Q: The target is a bacterial glutaredoxin: MNPSDQTHSPGADPFDDGVDVLLVTSRACHLCEQAKDVLERLSGDYPLTWREVDMASSEGSAIVRSSRARFPPMIVVAGQFYGYGRLSEKKLRKDLERLMKET

The starting binder is: LSHNMTRRIARRIRRLLRILRRIHREFRRAHPGPHTREVREHNEFLLFIVNTFLPILYYLLDRETDPDNRRLIKQAIKMANDLFDEINA

The predicted pose of the binder on its target:
Amino acid sequence: MNPSDQTHSPGADPFDDGVDVLLVTSRACHLCEQAKDVLERLSGDYPLTWREVDMASSEGSAIVRSSRARFPPMIVVAGQFYGYGRLSEKKLRKDLERLMKET
Amino acid sequence: LSHNMTRRIARRIRRLLRILRRIHREFRRAHPGPHTREVREHNEFLLFIVNTFLPILYYLLDRETDPDNRRLIKQAIKMANDLFDEINA
Repeated sequence: MNPSDQTHSPGADPFDDGVDVLLVTSRACHLCEQAKDVLERLSGDYPLTWREVDMASSEGSAIVRSSRARFPPMIVVAGQFYGYGRLSEKKLRKDLERLMKET
Repeated sequence: LSHNMTRRIARRIRRLLRILRRIHREFRRAHPGPHTREVREHNEFLLFIVNTFLPILYYLLDRETDPDNRRLIKQAIKMANDLFDEINA
């Protein structure tokens, strides 16, 4: 079974230019739950999809090692390390609007 | 942690947050314009401190059963979040 999302698949919707967010989390993490709430709200207002990975996983731990993050969550926006700790909905909203203009 | 130690930690963090808020407000009054490199570096430093306090406060809250201590910890969390929002305003 092939992945349904290949780079520049034939017949792709020309308006499929959303922003992908990766949230690196841990157990018993209040700030992680707060970040999920923020991302869920923003996904209702913007073409934003997000997924969660555990910081102990191979993907999550690679992000932890490559960042200067001190505490979860770590947030990666459009493949670029965005920040860690408390996620600001107001700041991310502004940053998303800027990012979408630059594409 | 004992109830007395938790109370002392929460009170100390609250005092530090009040000091940081005053420092931030005085700094922004002196730098009222757009976010220059100096403003961004100041903000990043304060946000680093706040991001350090928040996990500690949530850890204490998860383990605290005394209602008065829980209220004190929640007040500190609110102060930390308010300062975070003020810095990112």

A: All structures and binding changes here are computer predictions, not laboratory measurements.

Q: The first variant makes the binder mutations Leu54→Ala, Phe84→Lys and Asn88→His. Leu54 rests against target Leu31 and Arg86, Phe84 against target Arg86 and Ser88, and Asn88 grazes target Ser88 and Lys91. What happens?

A: Predicted binding is much weaker, and the binder cannot be placed reliably. Losing two hydrophobic side chains around target Arg86 is a plausible cause. The start remains the working design.

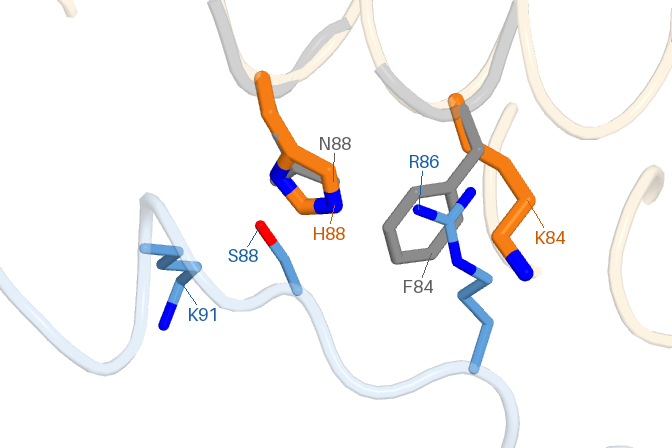
Phe84→Lys and Asn88→His are overlaid on the earlier pose near target Arg86, Ser88 and Lys91, with old side chains gray, new ones orange and target residues blue. These views use one predicted model apiece and draw its polar contacts as dashes; a bond that most other predictions lack is treated as absent in the text.

Q: What about Asn88→His with Asp62→Ala? Asp62, in the binder's second helix, hydrogen-bonds to target His30.

A: This gives weaker predicted binding. His88 lies against target Ser88 and Lys91, but Ala62 makes no lasting contact, and binder Asn81 loses a backbone hydrogen bond with target Arg86. The missing bonds may outweigh the added packing.

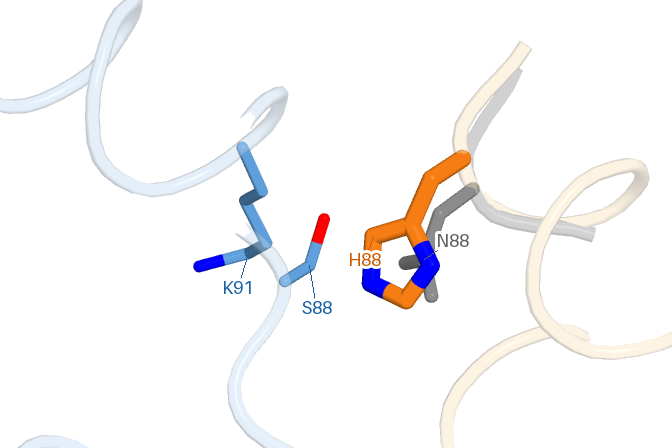
Asn88→His appears beside target Ser88 and Lys91.

Q: Suppose both residues against target Arg86 stay hydrophobic, with Leu54→Met and Phe84→Leu?

A: Binding is predicted to be far weaker, with no dependable arrangement of the complex. Shape seems to matter at one or both positions, beyond hydrophobicity alone.

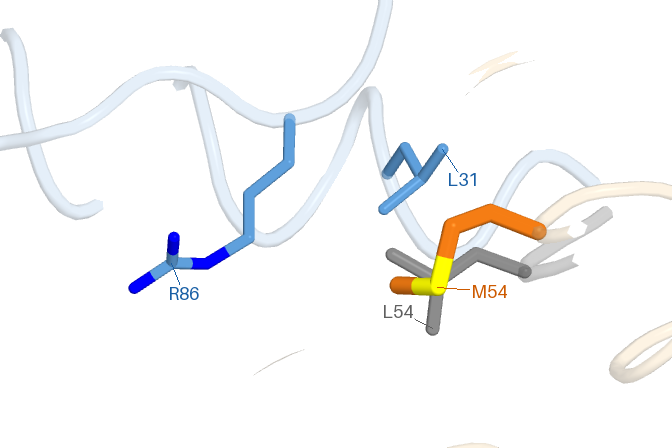
Leu54→Met is shown with target Leu31 and Arg86.

Q: Binder Tyr58, in the second helix, leans on target His30 and Leu31. How does Tyr58→Arg do with Phe84→Ile?

A: Predicted binding weakens sharply, leaving the contacts uncertain. Both mutations remove aromatic rings, whose flat faces may fit the target better.

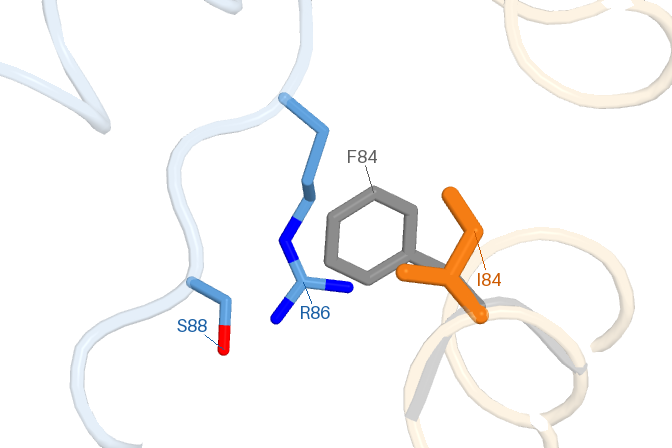
Phe84→Ile is superimposed on the earlier pose by target Arg86 and Ser88.

Q: Next come Leu54→Ser, Pro55→Met and Asn88→Tyr. Pro55 touches target Leu31 and Phe71, beside the packing made by Leu54.

A: The variant has much weaker predicted binding and no clear placement. Small, polar serine probably cannot replace leucine's packing, though the other mutations may contribute.

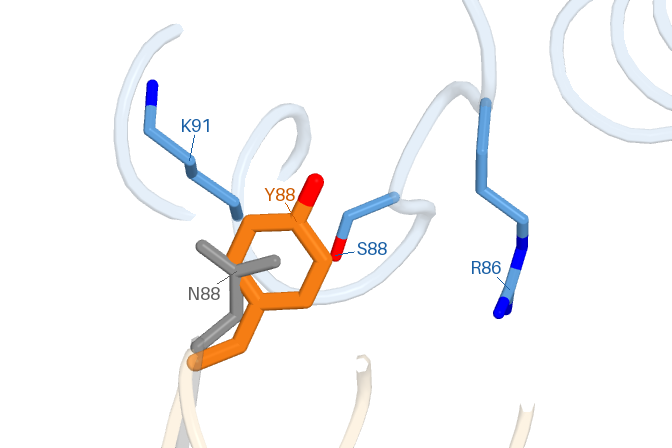
Asn88→Tyr is laid over the earlier pose near target Arg86, Ser88 and Lys91.

Q: And Asn51→Phe with Tyr58→Asn? Asn51, in the second helix, hydrogen-bonds to the backbone of target Tyr84 and Arg86 and touches target Gly85.

A: Modelled binding is far weaker, and the docking is uncertain. A phenylalanine side chain cannot form those bonds, and the ring beside target His30 is also gone, so either loss could matter.

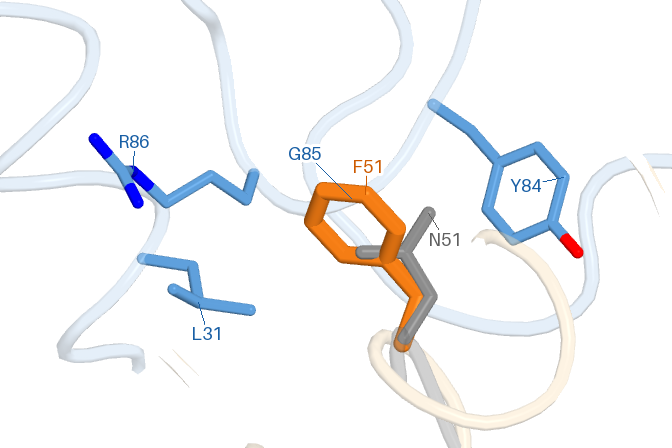
Asn51→Phe is overlaid on the earlier pose with target Leu31, Tyr84, Gly85 and Arg86.

Q: What if Asp62→Pro and Phe84→Ile replace partners of target His30 and Arg86?

A: Expected binding becomes much weaker, with no trustworthy contacts to inspect. Proline removes aspartate's hydrogen bond and may distort the helix, but its effect cannot be separated from isoleucine's.

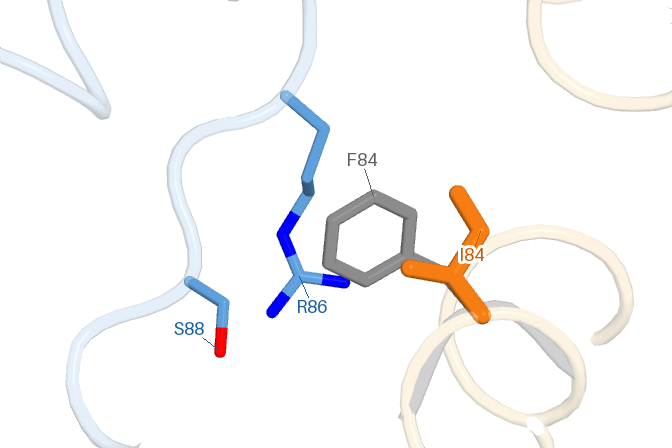
Phe84→Ile is placed on the earlier pose beside target Arg86 and Ser88.

Q: Now Asp62→Pro and Phe84→Ile come with Asn81→Asp. Asn81, in the binder's third helix, hydrogen-bonds to target Arg86.

A: Compared with the working design, predicted binding is again far weaker and the placement unresolved. Aspartate could attract arginine, but any such benefit appears insufficient.

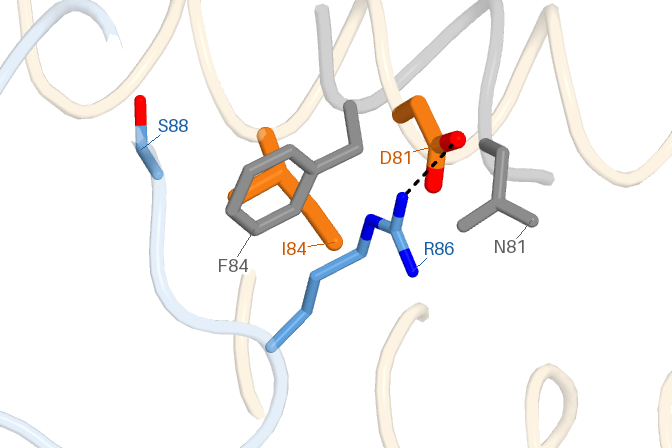
Phe84→Ile and Asn81→Asp are drawn with target Arg86 and Ser88.

Q: And just Asn81→Asp and Phe84→Ile, both at contacts with target Arg86?

A: Predicted binding is still much weaker, without a reliable complex. The proline is therefore not needed for the loss, which points to the changes around that arginine.

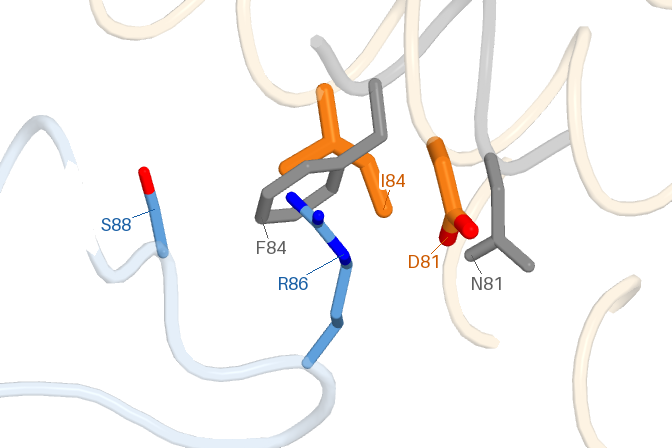
Target Arg86 and Ser88 accompany Phe84→Ile and Asn81→Asp.

Q: How about Phe84→Ile with His3→Ser and Ala10→Val, two first-helix positions without consistent target contact?

A: The prediction is far weaker binding, with no settled position. Every variant containing Ile84 fares this way, suggesting that its branched side chain fits poorly, although first-helix mutations could affect the fold.

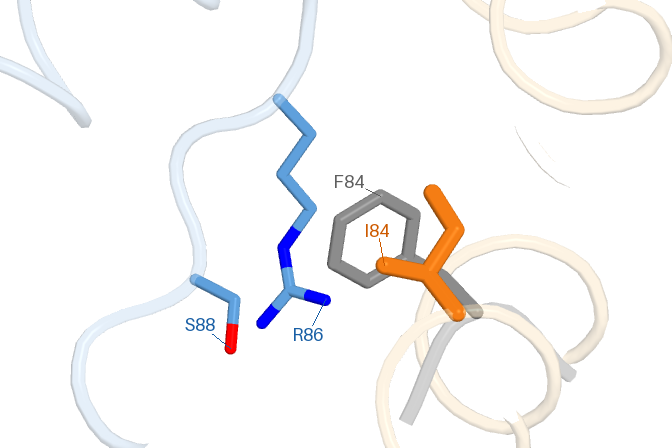
Phe84→Ile is seen next to target Arg86 and Ser88.

Q: Binder Phe48, in the second helix, only brushes target Arg70 and Tyr84. What follows from Phe48→Trp with Asp62→Leu?

A: Computed binding is much weaker, and the interface cannot be defined. Leucine cannot hydrogen-bond to target His30 as aspartate does, and tryptophan may be too bulky.

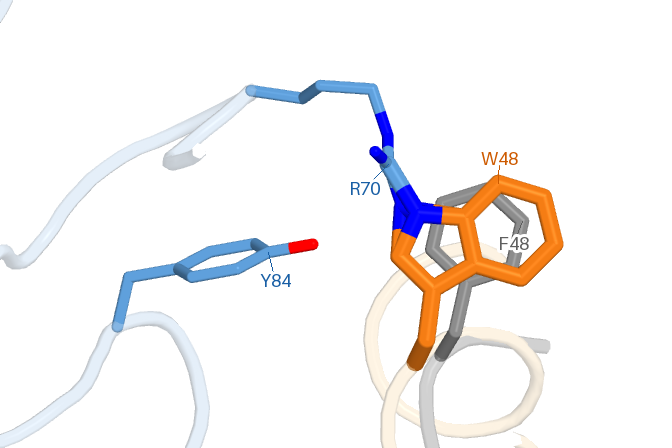
Phe48→Trp is shown near target Arg70 and Tyr84.

Q: Take Asn4→Arg, Asp82→Glu and Phe84→His. Of the old residues, only Phe84 steadily touches the target, at Arg86 and Ser88.

A: Predicted binding is much stronger, and this becomes the working design. His84 keeps a ring against target Arg86 and adds hydrogen bonding, including to its backbone. Binder Asp85 gains a hydrogen bond to target Ser88, and binder Asn88 settles against target Lys91. Arg4 and Glu82 have no regular target contact, so histidine's polar ring is the likeliest explanation, though it is not tested alone.

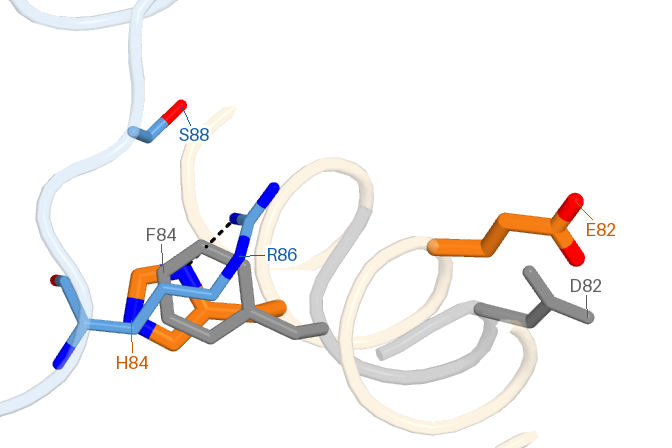
Phe84→His and Asp82→Glu appear with target Arg86 and Ser88.

Q: What if His84→Phe replaces that partner of target Arg86, alongside His31→Arg in a binder loop and Gln75→Arg in the third helix, neither at a steady contact?

A: Binding is predicted to be weaker, so the working design stays. Phe84 rests on target Arg86 and Ser88 without the hydrogen bonds, and neither new arginine engages the target. That supports the inference about histidine.

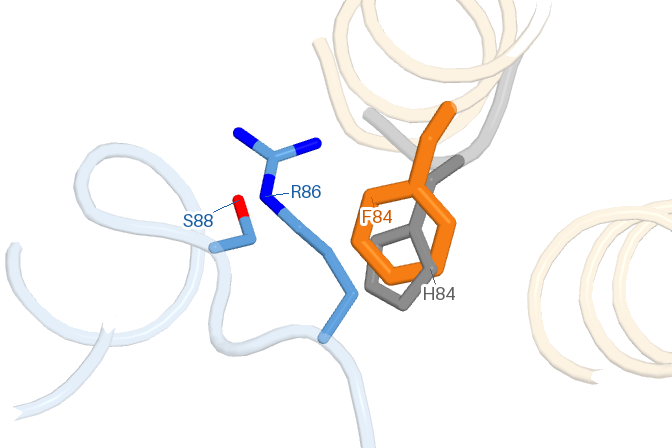
His84→Phe is drawn beside target Arg86 and Ser88.

Q: How do Glu44→Tyr and Asn88→Asp fare? Glu44, in the second helix, has no stable target partner, while Asn88 touches target Lys91.

A: They make predicted binding far weaker. Tyr44 hydrogen-bonds to the backbone of target Arg68 and meets target Tyr84, and Asp88 still touches target Lys91. However, binder His84 loses its bond to the backbone of target Arg86. That may matter, but the contacts do not fully explain so large a drop.

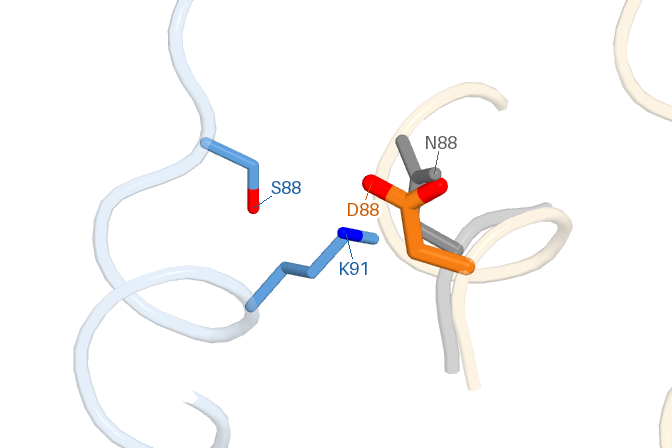
Asn88→Asp is pictured with target Ser88 and Lys91.

Q: And Pro55→Ile with Gln75→Glu? In the working design, Pro55 touches only target Leu31, and Gln75 has no persistent contact.

A: Predicted binding is far stronger, and both mutations join the working design. Ile55 lies against target Phe71, binder Asp85 reaches target Lys90, and Glu75 remains unengaged. Isoleucine plausibly offers the aromatic ring more hydrophobic surface and makes the second helix more regular, though the charge of Glu75 could contribute.

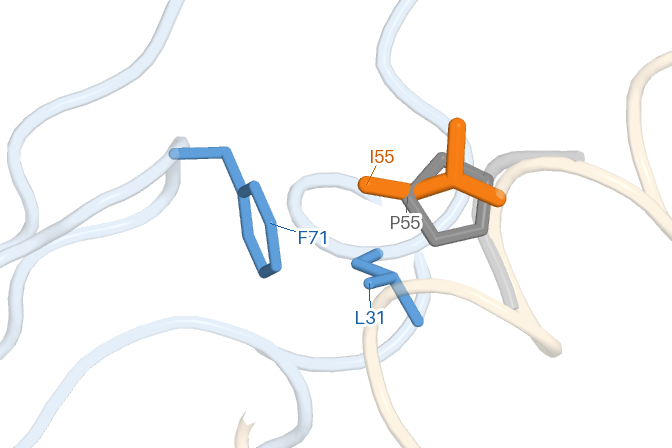
Pro55→Ile is shown with target Leu31 and Phe71.

Q: What about Asn51→Thr, Leu54→Tyr and Ile55→Lys? Asn51 now touches target Phe71 and Gly85 and bonds to the backbone of target Arg86, Leu54 meets target Leu31 and Arg86, and Ile55 meets target Phe71.

A: The result is much weaker predicted binding. Tyr54 and Lys55 keep the same partners, but Thr51 retains only target Phe71. The lost backbone bond and a charge beside a hydrophobic patch are both plausible causes.

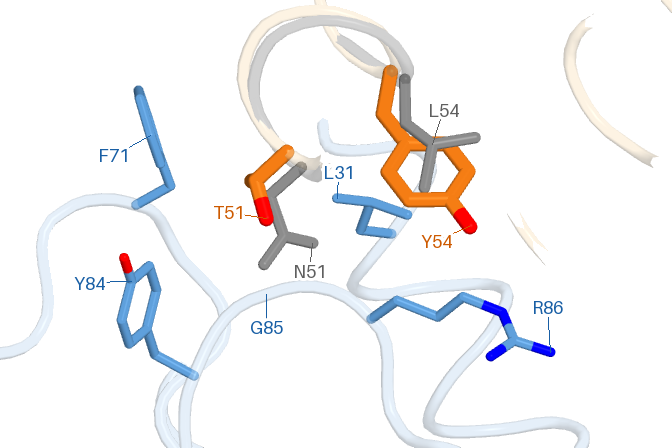
Asn51→Thr and Leu54→Tyr appear among target Leu31, Phe71, Tyr84, Gly85 and Arg86.

Q: Which design is best overall?

A: The one carrying Asn4→Arg, Pro55→Ile, Gln75→Glu, Asp82→Glu and Phe84→His, with a confidently modelled interface and far stronger predicted binding than the start. Its sequence is: LSHRMTRRIARRIRRLLRILRRIHREFRRAHPGPHTREVREHNEFLLFIVNTFLIILYYLLDRETDPDNRRLIKEAIKMANELHDEINA

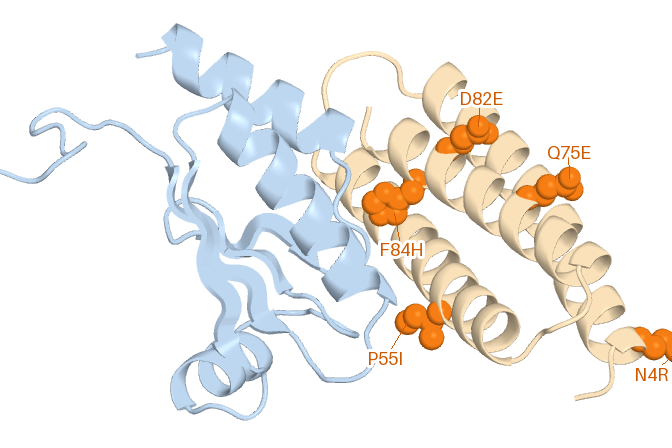
The final complex shows the target in pale blue and the binder in pale orange, with side chains that differ from the start as orange spheres.

Q: What does this target want from a binder?

A: The predictions favor surrounding the loop residue Arg86 of the target. Binder Asn51 and His84 hydrogen-bond to its backbone, Asn81 adds another hydrogen bond, Asp85 forms a salt bridge, and Leu54 packs against both it and target Leu31. Nearby, they favor hydrophobic Ile55 and Phe48 against target Phe71, with aromatic Tyr58 and hydrogen-bonding Asp62 at target His30. Binder Glu44 pairs with target Arg68, and binder Asn88 touches target Lys91.

Because the mutations come in groups, individual blame is uncertain. Still, the predictions argue against aliphatic residues or lysine at binder position 84, against replacing Leu54 or Tyr58, and against giving up the hydrogen bonds of Asn51, Asp62 or His84, even for added contacts elsewhere.